# Fitting an antibody to a cyclophilin-like protein

The antibody Fv in this study covered a stretch of strands and loops on a cyclophilin-like protein from Bacillales, where aromatic side chains mingled with charged ones. All structures and binding effects here came from computation, not measurement.

Target sequence: MIPIHIIVGGSTFTATLNNNETTQALIAQFPMTIQMKELNGLEKYNDLPEELPAASTERPETIHAGEIMSWSGNTLVLFYQTFSNSYGGYVLLGSVDDPSNLAATLGSGHVQVTWSLAE

Starting Fv: VH: EVQLVESGGGVVQPGGSLRLSCAASGFTISSSDMHWVRQAPGKGLEWVSVIRDSGGRTYYADSVKGRFSISRDDSKNSLYLQMNSLRTEDTALYYCAKEIEIVTTTDSTDDDVEDVWGQGTTVTVSS VL: QSVLTQPPSASGTPGQRVTISCSGSSSDFDRLSINWYQQLPGTAPKLLIYSNDERPSGVPDRFSGSKSGTSASLAISGLQSEDEADYYCAAWIDRVQEVFGGGTKLTVL

Predicted structure:
């Protein structure tokens, strides 16, 4: 379990990643400040410069607010709503510990997000 | 002013090739996801392809996958669509389009969303 | 079969309110943000509504969008002859592509 920080504006969210090859490749890029794009009022995403290796992908029936996933090999996705999902290509990386204010803090548009290891 | 201008359309036989160009001005083309969208005569809009702003990853509609190739040249601020093995059903007006970006300003509730489409270039595939 | 379904045509007289519907065939529709495009004859599509009900700068407030359950609507109040156009609903079904409805030809009588 790898503790991380997700910083949006003046707010810091704590999150916890699984510890595997995929998440090690992600945190090797930390700290990073990236523009994350909005989609459908459900998620923010960014195409990372490096592929995140994974043995397999999944097609979760439900995606939960706060979940952190990769999609299509290099797309980092932060979900901030819970919804029924029909799409595959995901790798679950971890989740925000308490997502209850995540949607309000992220806002409705593209947003700058800082990703870092916890101290 | 943000502007997109397509060119390179024409008449070609089935099995032929064409290369479409889209010149961008008023923004840096690599700063946005860029799309090709087509419209067959008298028909609706159909998404064709995208090139992503970072890393340049490309995606295609199933109907064109393996035959079309999207690319960009940042030094010329231009988007391209290489179309090979053309079929009569590829006959359409081809638009390039900048992906919609929602930008919230700090001084206003006026979200500054501006879609940008070119005027299109016509491809006719007939024997 | 289209992910987004629209009636092929609609009509009204100047000054009327008209609505154009857009529906999805599955529970996936509920999670989509719906955009609307206007295409005047011989011109490129123009974004009219985004995120279900938001208007870009320069779009008159007589155009409005709404979404409920498996359906979305574009409403045009105070219909004018220059509103005669094709109207498309659209949605980003993933991070890659915007899919379009089949379009509705609006005739102003």
């Amino acid at each position: 379990m790898i503790p991380i920080h997700i910083i949006v504006g003046g707010s810091t969210f704590t999150a916890t990643l699984n510890n595997n090859e995929t998440t090690q490749a992600l945190i090797a890029q930390f700290p990073m400040t990236i523009q994350m794009k909005e989609l459908n009022g459900l998620e923010k995403y960014n195409d990372l410069p490096e592929e995140l290796p994974a043995a397999s992908t999944e097609r979760p029936e439900t995606i939960h607010a706060g979940e952190i996933m990769s999609w299509s090999g290099n797309t980092l996705v932060l979900f901030y709503q819970t919804f029924s999902n029909s799409y595959g290509g995901y790798v679950l990386l971890g989740s925000v510990d308490d997502p209850s204010n995540l949607a309000a803090t992220l806002g409705s548009g593209h947003v700058q997000v800082t990703w870092s290891l916890a101290e | 002013e943000v502007q997109l201008v397509e060119s390179g359309g024409g008449v070609v036989q089935p099995g032929g090739s064409l290369r479409l160009s889209c010149a961008a001005s008023g923004f840096t083309i690599s700063s946005s996801d860029m799309h090709w969208v087509r419209q067959a005569p008298g028909k609706g809009l159909e998404w064709v392809s995208v090139i992503r702003d970072s890393g340049g990853r490309t995606y295609y509609a199933d109907s064109v996958k393996g035959r079309f190739s999207i690319s960009r040249d940042d030094s010329k601020n231009s988007l391209y669509l290489q179309m090979n093995s053309l079929r009569t059903e590829d006959t359409a007006l081809y638009y390039c389009a900048k992906e919609i970006e929602i930008v919230t300003t700090t001084d206003s509730t006026d979200d500054d969303v501006e879609d940008v489409w070119g005027q299109g270039t016509t491809v006719t595939v007939s024997s | 079969q289209s992910v987004l379904t629209q009636p092929p045509s609609a009509s009204g007289t100047p000054g009327q309110r008209v609505t154009i519907s857009c529906s999805g065939s599955s529970s996936d529709f509920d999670r989509l943000s719906i955009n609307w495009y206007q295409q005047l004859p011989g011109t490129a599509p123009k974004l009219l509504i985004y995120s279900n009900d938001e208007r870009p700068s320069g779009v008159p407030d007589r155009f409005s969008g709404s979404k409920s359950g498996t359906s979305a609507s574009l409403a045009i109040s105070g219909l004018q002859s220059e509103d005669e156009a094709d109207y498309y609903c659209a949605a980003w079904i993933d991070r890659v592509q915007e899919v379009f409805g089949g379009g509705t030809k609006l005739t102003v009588l």

Binder residues carry H: (heavy) or L: (light), target residues have no prefix, and numbering is sequential along each chain. Each round modified the parent, the best design so far.

## The aromatic patch and neighboring loops

Round 1 combined H:Y59H, H:E101I, L:S33D and L:R95Y. In CDR-L3, L:R95 had paired with E43 and lain against Y45, W71, V77 and Y90, the aromatic patch. As a set, the replacements appeared neutral for predicted binding, and the parent stayed. The tyrosine covered the patch and hydrogen-bonded to E43, while H:H59 lost a hydrogen bond to S72, so gains and losses may have canceled.

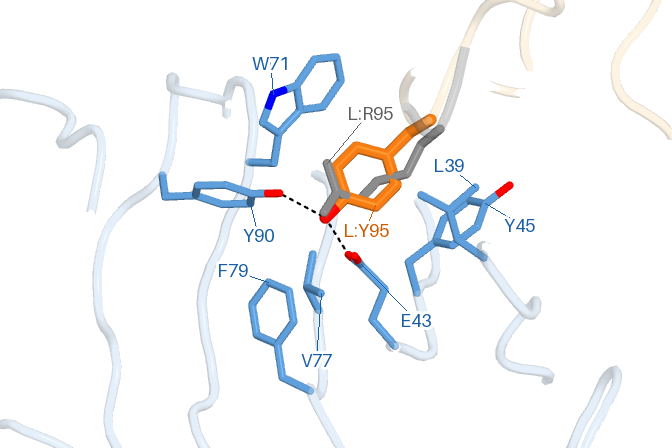
L:R95Y near E43, W71 and Y90, with the old side chain gray, the new one orange and target residues blue. In every panel, a dashed line is a polar contact in that particular model; a bond that most other predictions lack is treated as absent in the text.

Round 2 tried H:Y59F, H:E101F, L:R31G and L:S33P. In CDR-L1, L:R31 had rested on L42, F83 and Y87, and the L:S33 backbone had bonded to N40. Binding was expected to fall far below the parent's. Those interactions disappeared and the pose shifted, perhaps because glycine lacks a side chain and proline a backbone NH.

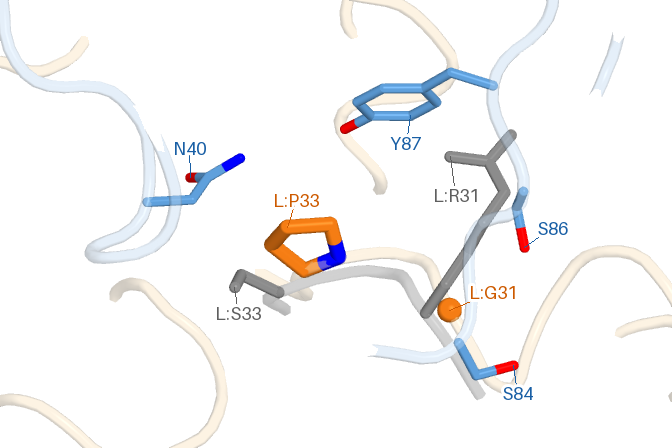
L:R31G and L:S33P near N40, S86 and Y87, with the old binder laid onto the new pose.

Round 3 brought H:D33Y, L:R31T, L:R95L and L:V96F. H:D33 had formed a salt bridge with K37, as L:R95 had with E43. These replacements yielded a much looser predicted binder. Leucine and phenylalanine still touched W71, but both bridges were gone, suggesting that nonpolar contact could not replace them.

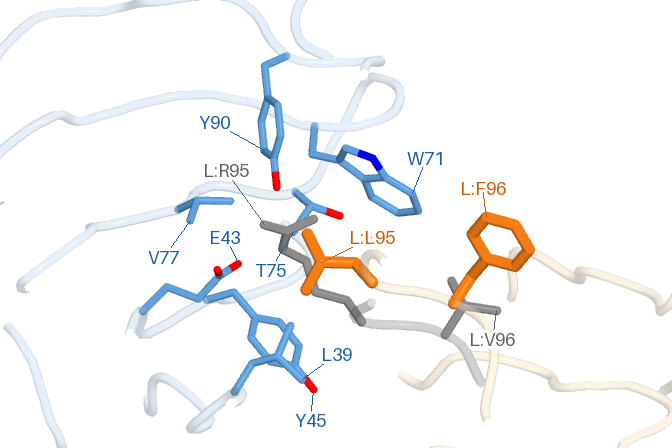
L:R95L and L:V96F beside L39, Y45 and W71.

Round 4 made H:S54G, H:Y59R, L:L32Y and L:I93A. In CDR-H2, H:S54 had bonded to the D47 backbone, while H:Y59 had leaned on W71 and bonded to S72. The changes weakened modelled binding. Glycine made no lasting contact and arginine only grazed W71 and S72, probably a poor substitute for ring-against-ring packing.

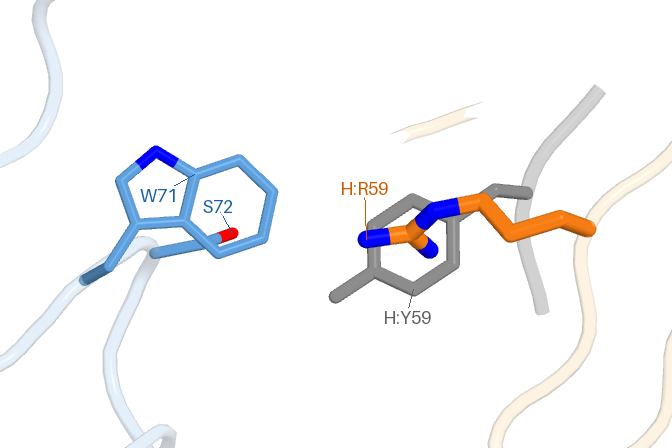
H:Y59R beside W71 and S72.

## The charged residues and their surroundings

Round 5 tested H:D53S, H:S54K, L:R31L and L:R95K. H:D53 had paired with K37, and L:R95 with E43. Introducing these was predicted to lower binding sharply. L:K95 kept its salt bridge, but H:S53 lost K37 and H:K54 lost the D47 backbone bond, so CDR-H2 may share the blame.

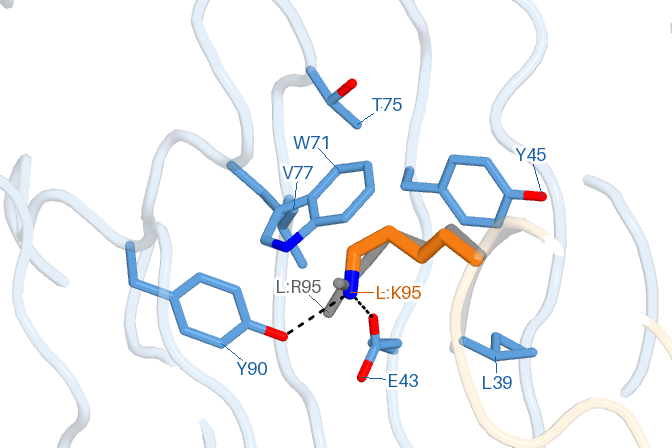
L:R95K among E43, Y45, W71 and Y90.

Round 6 combined H:D53E, H:T104M, L:R31Y and L:L32M. H:D53 had engaged K37, and L:R31 had spanned L42, F83 and Y87. Taken together, they appeared to disfavor binding in the model. Glutamate preserved the bridge, but tyrosine missed Y87. H:M104 reached S108 and G109 as H:I102 left G109, possibly an unprofitable exchange.

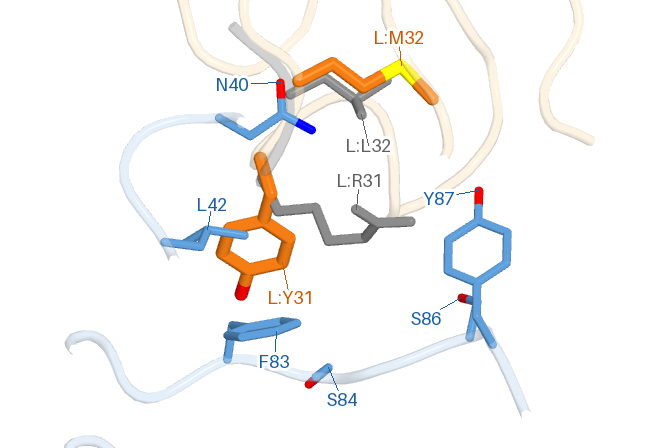
L:R31Y and L:L32M near N40, L42, F83 and Y87.

Round 7 tried H:R52P, H:S54N, H:R57Q and L:S33R. H:R52 had paired with D47, while H:R57 had held E51, S72 and N74. This variant's binding was expected to decrease steeply. Proline only brushed D47, glutamine found no stable partner, and the pose moved. This acidic edge probably needed positive charge opposite it.

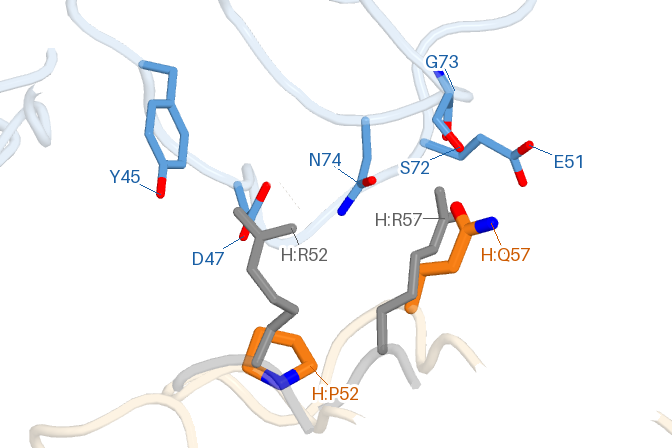
H:R57Q and H:R52P near D47, E51, S72 and N74.

Round 8 brought H:E101G, L:L32T, L:I93A and L:R95K. The L:I93 backbone had bonded to Y87, near L:R95 on the patch. Applied to the parent, they gave a far looser computed binder. Lysine retained E43 but no longer covered Y45 or V77, and CDR-L3 lost backbone bonds to Y87 and N40, suggesting a poorly seated loop.

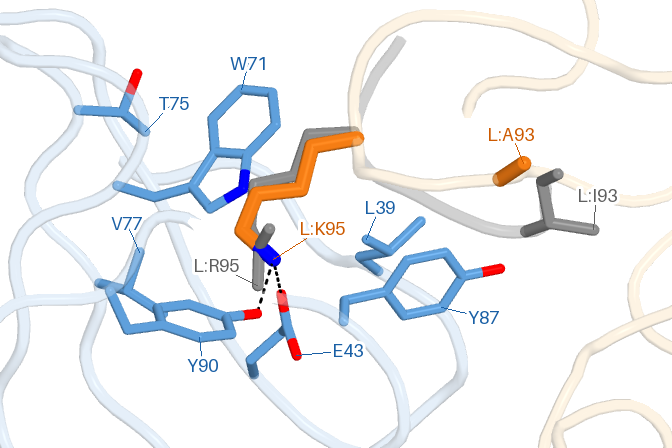
L:R95K and L:I93A near E43, W71, Y87 and Y90.

Round 9 made H:D33K, H:S54T, L:S33A and L:R95I. H:D33 and L:R95 had supplied countercharges for K37 and E43. The replacements greatly weakened predicted binding. H:K33 likely repelled K37, which also lost H:D53, and isoleucine touched Y45 and W71 while offering E43 no polar partner.

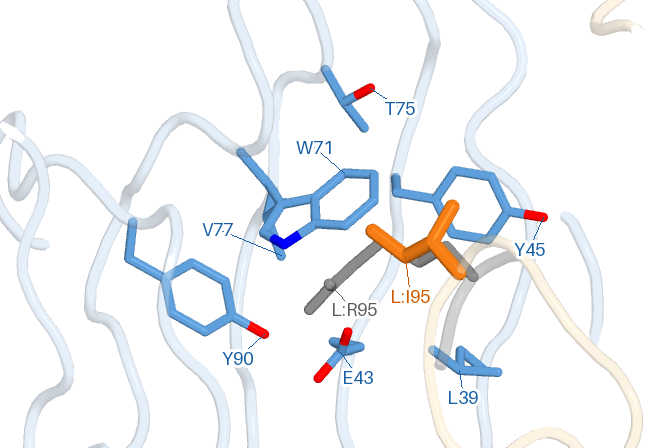
L:R95I beside E43, Y45 and W71.

Round 10 tested H:S54T, H:R57K, H:S108G and L:R95Y. H:S54 and H:R57 had bound the acidic edge and L:R95 the patch, while H:S108 had no regular contact. Introducing them was predicted to raise binding, and this design became the parent. Lysine kept E51, S72 and N74. Tyrosine added L39 and hydrogen-bonded to E43 and Y90, its ring and hydroxyl plausibly suiting this mixed surface, although it had brought no net gain with round 1's companions.

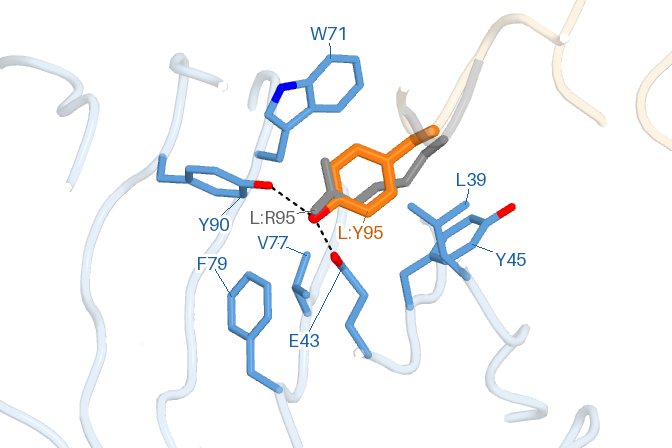
L:R95Y among L39, E43, Y45, W71 and Y90.

Round 11 combined H:R52A, L:L32A, L:S33R and L:Y95K. H:R52 had held D47, L:S33 had bonded to N40, and L:Y95 had covered the patch. Together they appeared to disfavor predicted binding strongly. The variant could not be placed reliably, so no contacts could explain the result.

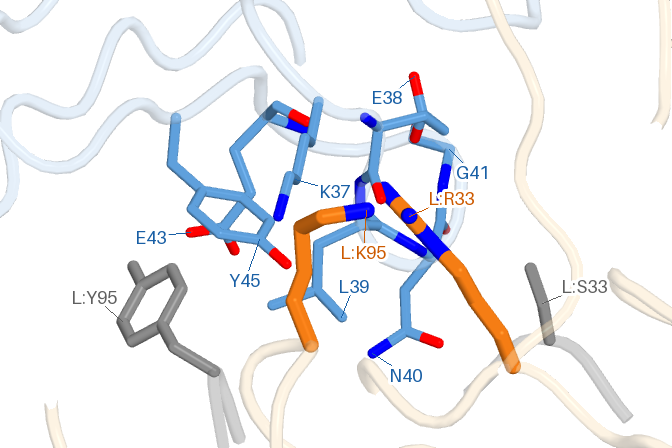
L:Y95K and L:S33R near N40, E43 and Y45, with the variant laid onto the parent's pose.

## The P49 loop

Round 12 tried H:G55L, H:D111N, L:W92F and L:I93V. H:G55 and L:I93 had lacked steady partners in this parent, H:D111 had skimmed S108, and L:W92 had touched L39 and N40. Binding was expected to increase, and the variant became the parent. Leucine settled against P49, E51 and N74, asparagine bonded to S108, and the L:V93 backbone bonded to Y87. Covering the nonpolar proline ring may have helped, though no replacement was tested alone.

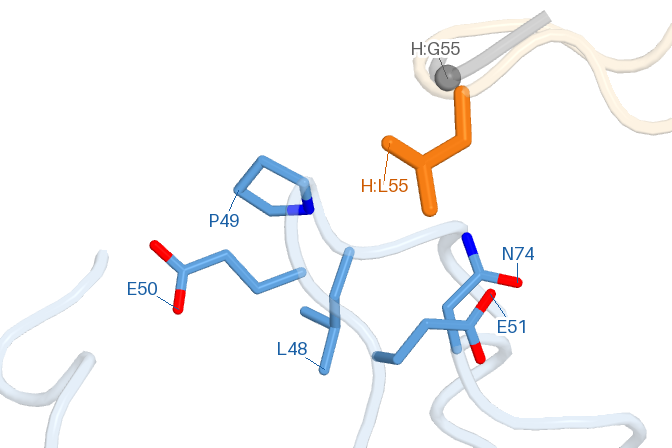
H:G55L beside P49, E51 and N74.

Round 13 made the reversions H:L55G, H:K57R, L:F92W and L:V93I. H:L55 had covered P49, and H:K57 had paired with E51. These yielded a looser predicted binder. Glycine scarcely reached P49, arginine switched to D47, and H:D53 lost K37, consistent with a poorer CDR-H2 fit.

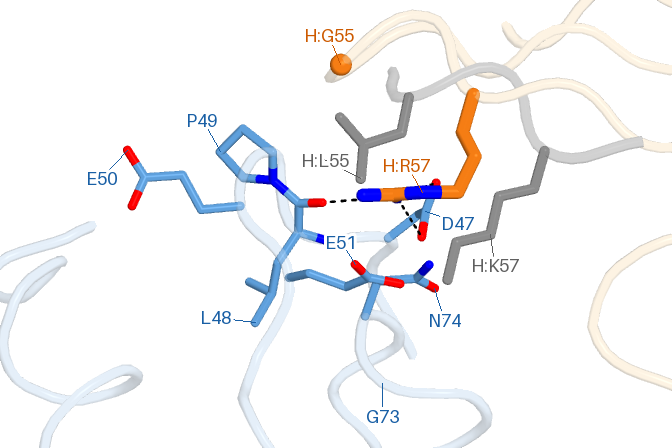
H:K57R and H:L55G near D47, P49, E51 and N74.

## The H110 loop and the wider interface

Round 14 brought H:S31R, H:I102P, L:S33D and L:Y95R. In CDR-H3, H:I102 had nestled against E38, G109 and H110, bonding backbone to backbone with H110, while L:Y95 had occupied the patch. The changes weakened computed binding. Proline, which cannot donate a backbone hydrogen bond, kept only packing against H110, and L:R95 regained its salt bridge but lost L39. Either could have contributed.

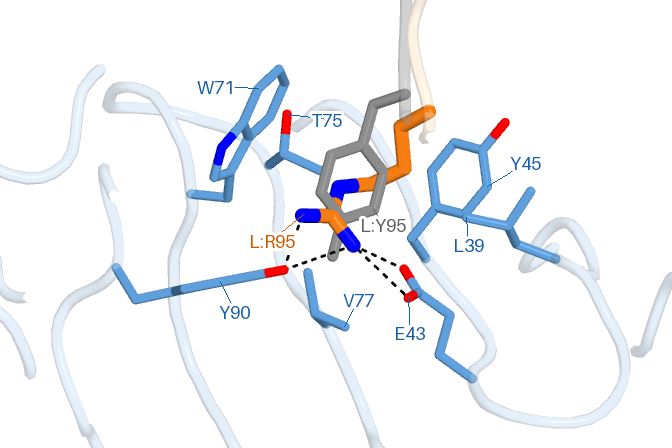
L:Y95R among L39, E43, W71 and Y90.

Round 15 tested H:L55Y, H:Y59L, H:N111R and L:D28S. H:L55 had touched P49, E51 and N74, H:Y59 had held W71 and S72, and H:N111 had bonded to S108. Introducing these was predicted to lower binding greatly. H:Y55 shifted toward D47 and L48, H:L59 fell out of contact, and the S108 bond vanished. The losses probably added up.

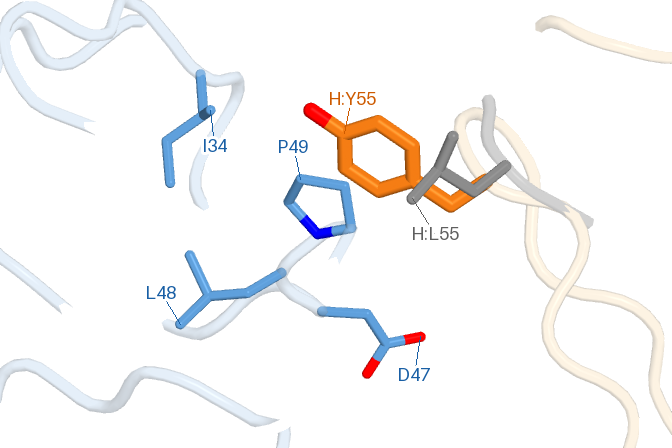
H:L55Y near D47, L48 and P49, with the old binder laid onto the new pose.

Round 16 combined H:I102G, H:N111S, L:D28E and L:D94Y. H:I102 and H:N111 had gripped the H110 loop, whereas both aspartates had made only glancing contact. As a group, they appeared to disfavor modelled binding heavily. L:Y94 gained W71, Y87 and G88, apparently too little to offset the loosened CDR-H3 and the loss of neighboring backbone bonds to N40 and Y87.

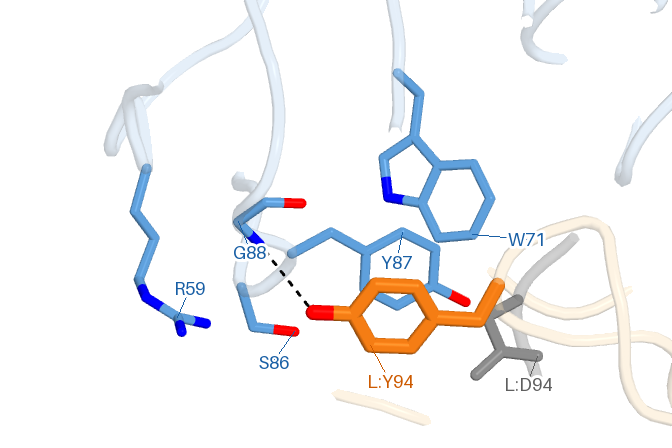
L:D94Y near W71, Y87 and G88.

## The whole interface

The best design came from round 12 and was predicted to bind better than the start, with a confidently modelled interface. It carried H:S54T, H:G55L, H:R57K, H:S108G, H:D111N, L:W92F, L:I93V and L:R95Y.

Final Fv: VH: EVQLVESGGGVVQPGGSLRLSCAASGFTISSSDMHWVRQAPGKGLEWVSVIRDTLGKTYYADSVKGRFSISRDDSKNSLYLQMNSLRTEDTALYYCAKEIEIVTTTDGTDNDVEDVWGQGTTVTVSS VL: QSVLTQPPSASGTPGQRVTISCSGSSSDFDRLSINWYQQLPGTAPKLLIYSNDERPSGVPDRFSGSKSGTSASLAISGLQSEDEADYYCAAFVDYVQEVFGGGTKLTVL

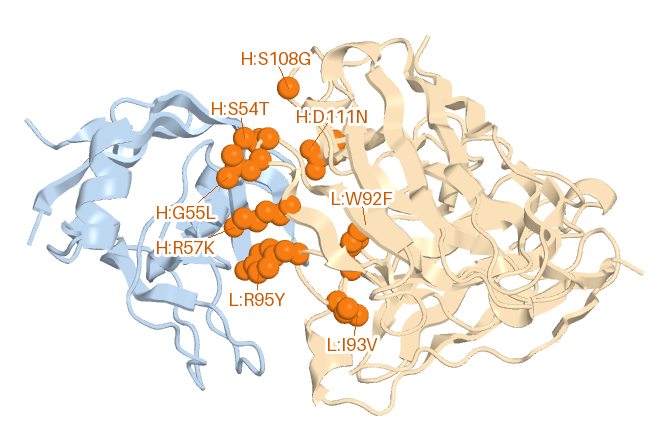
The final complex, with the target pale blue, the binder pale orange and side chains that differ from the start as orange spheres.

Because replacements always came in groups, each position's preference is an inference. At the aromatic patch, the predictions favored rings that could also hydrogen-bond, L:Y95 and H:Y59. They favored acids at H:33 and H:53 facing K37, and bases at H:52 and H:57 facing D47 and E51. Aliphatic H:L55 and H:I102 suited the P49 and H110 loops, supported by polar H:N111 at S108 and the long L:R31 side chain over L42 and F83.

The predictions argued against removing or reversing those paired charges, placing leucine, isoleucine or lysine at L:95, putting glycine or proline at H:102, and disturbing the light chain's backbone bonds to N40 and Y87.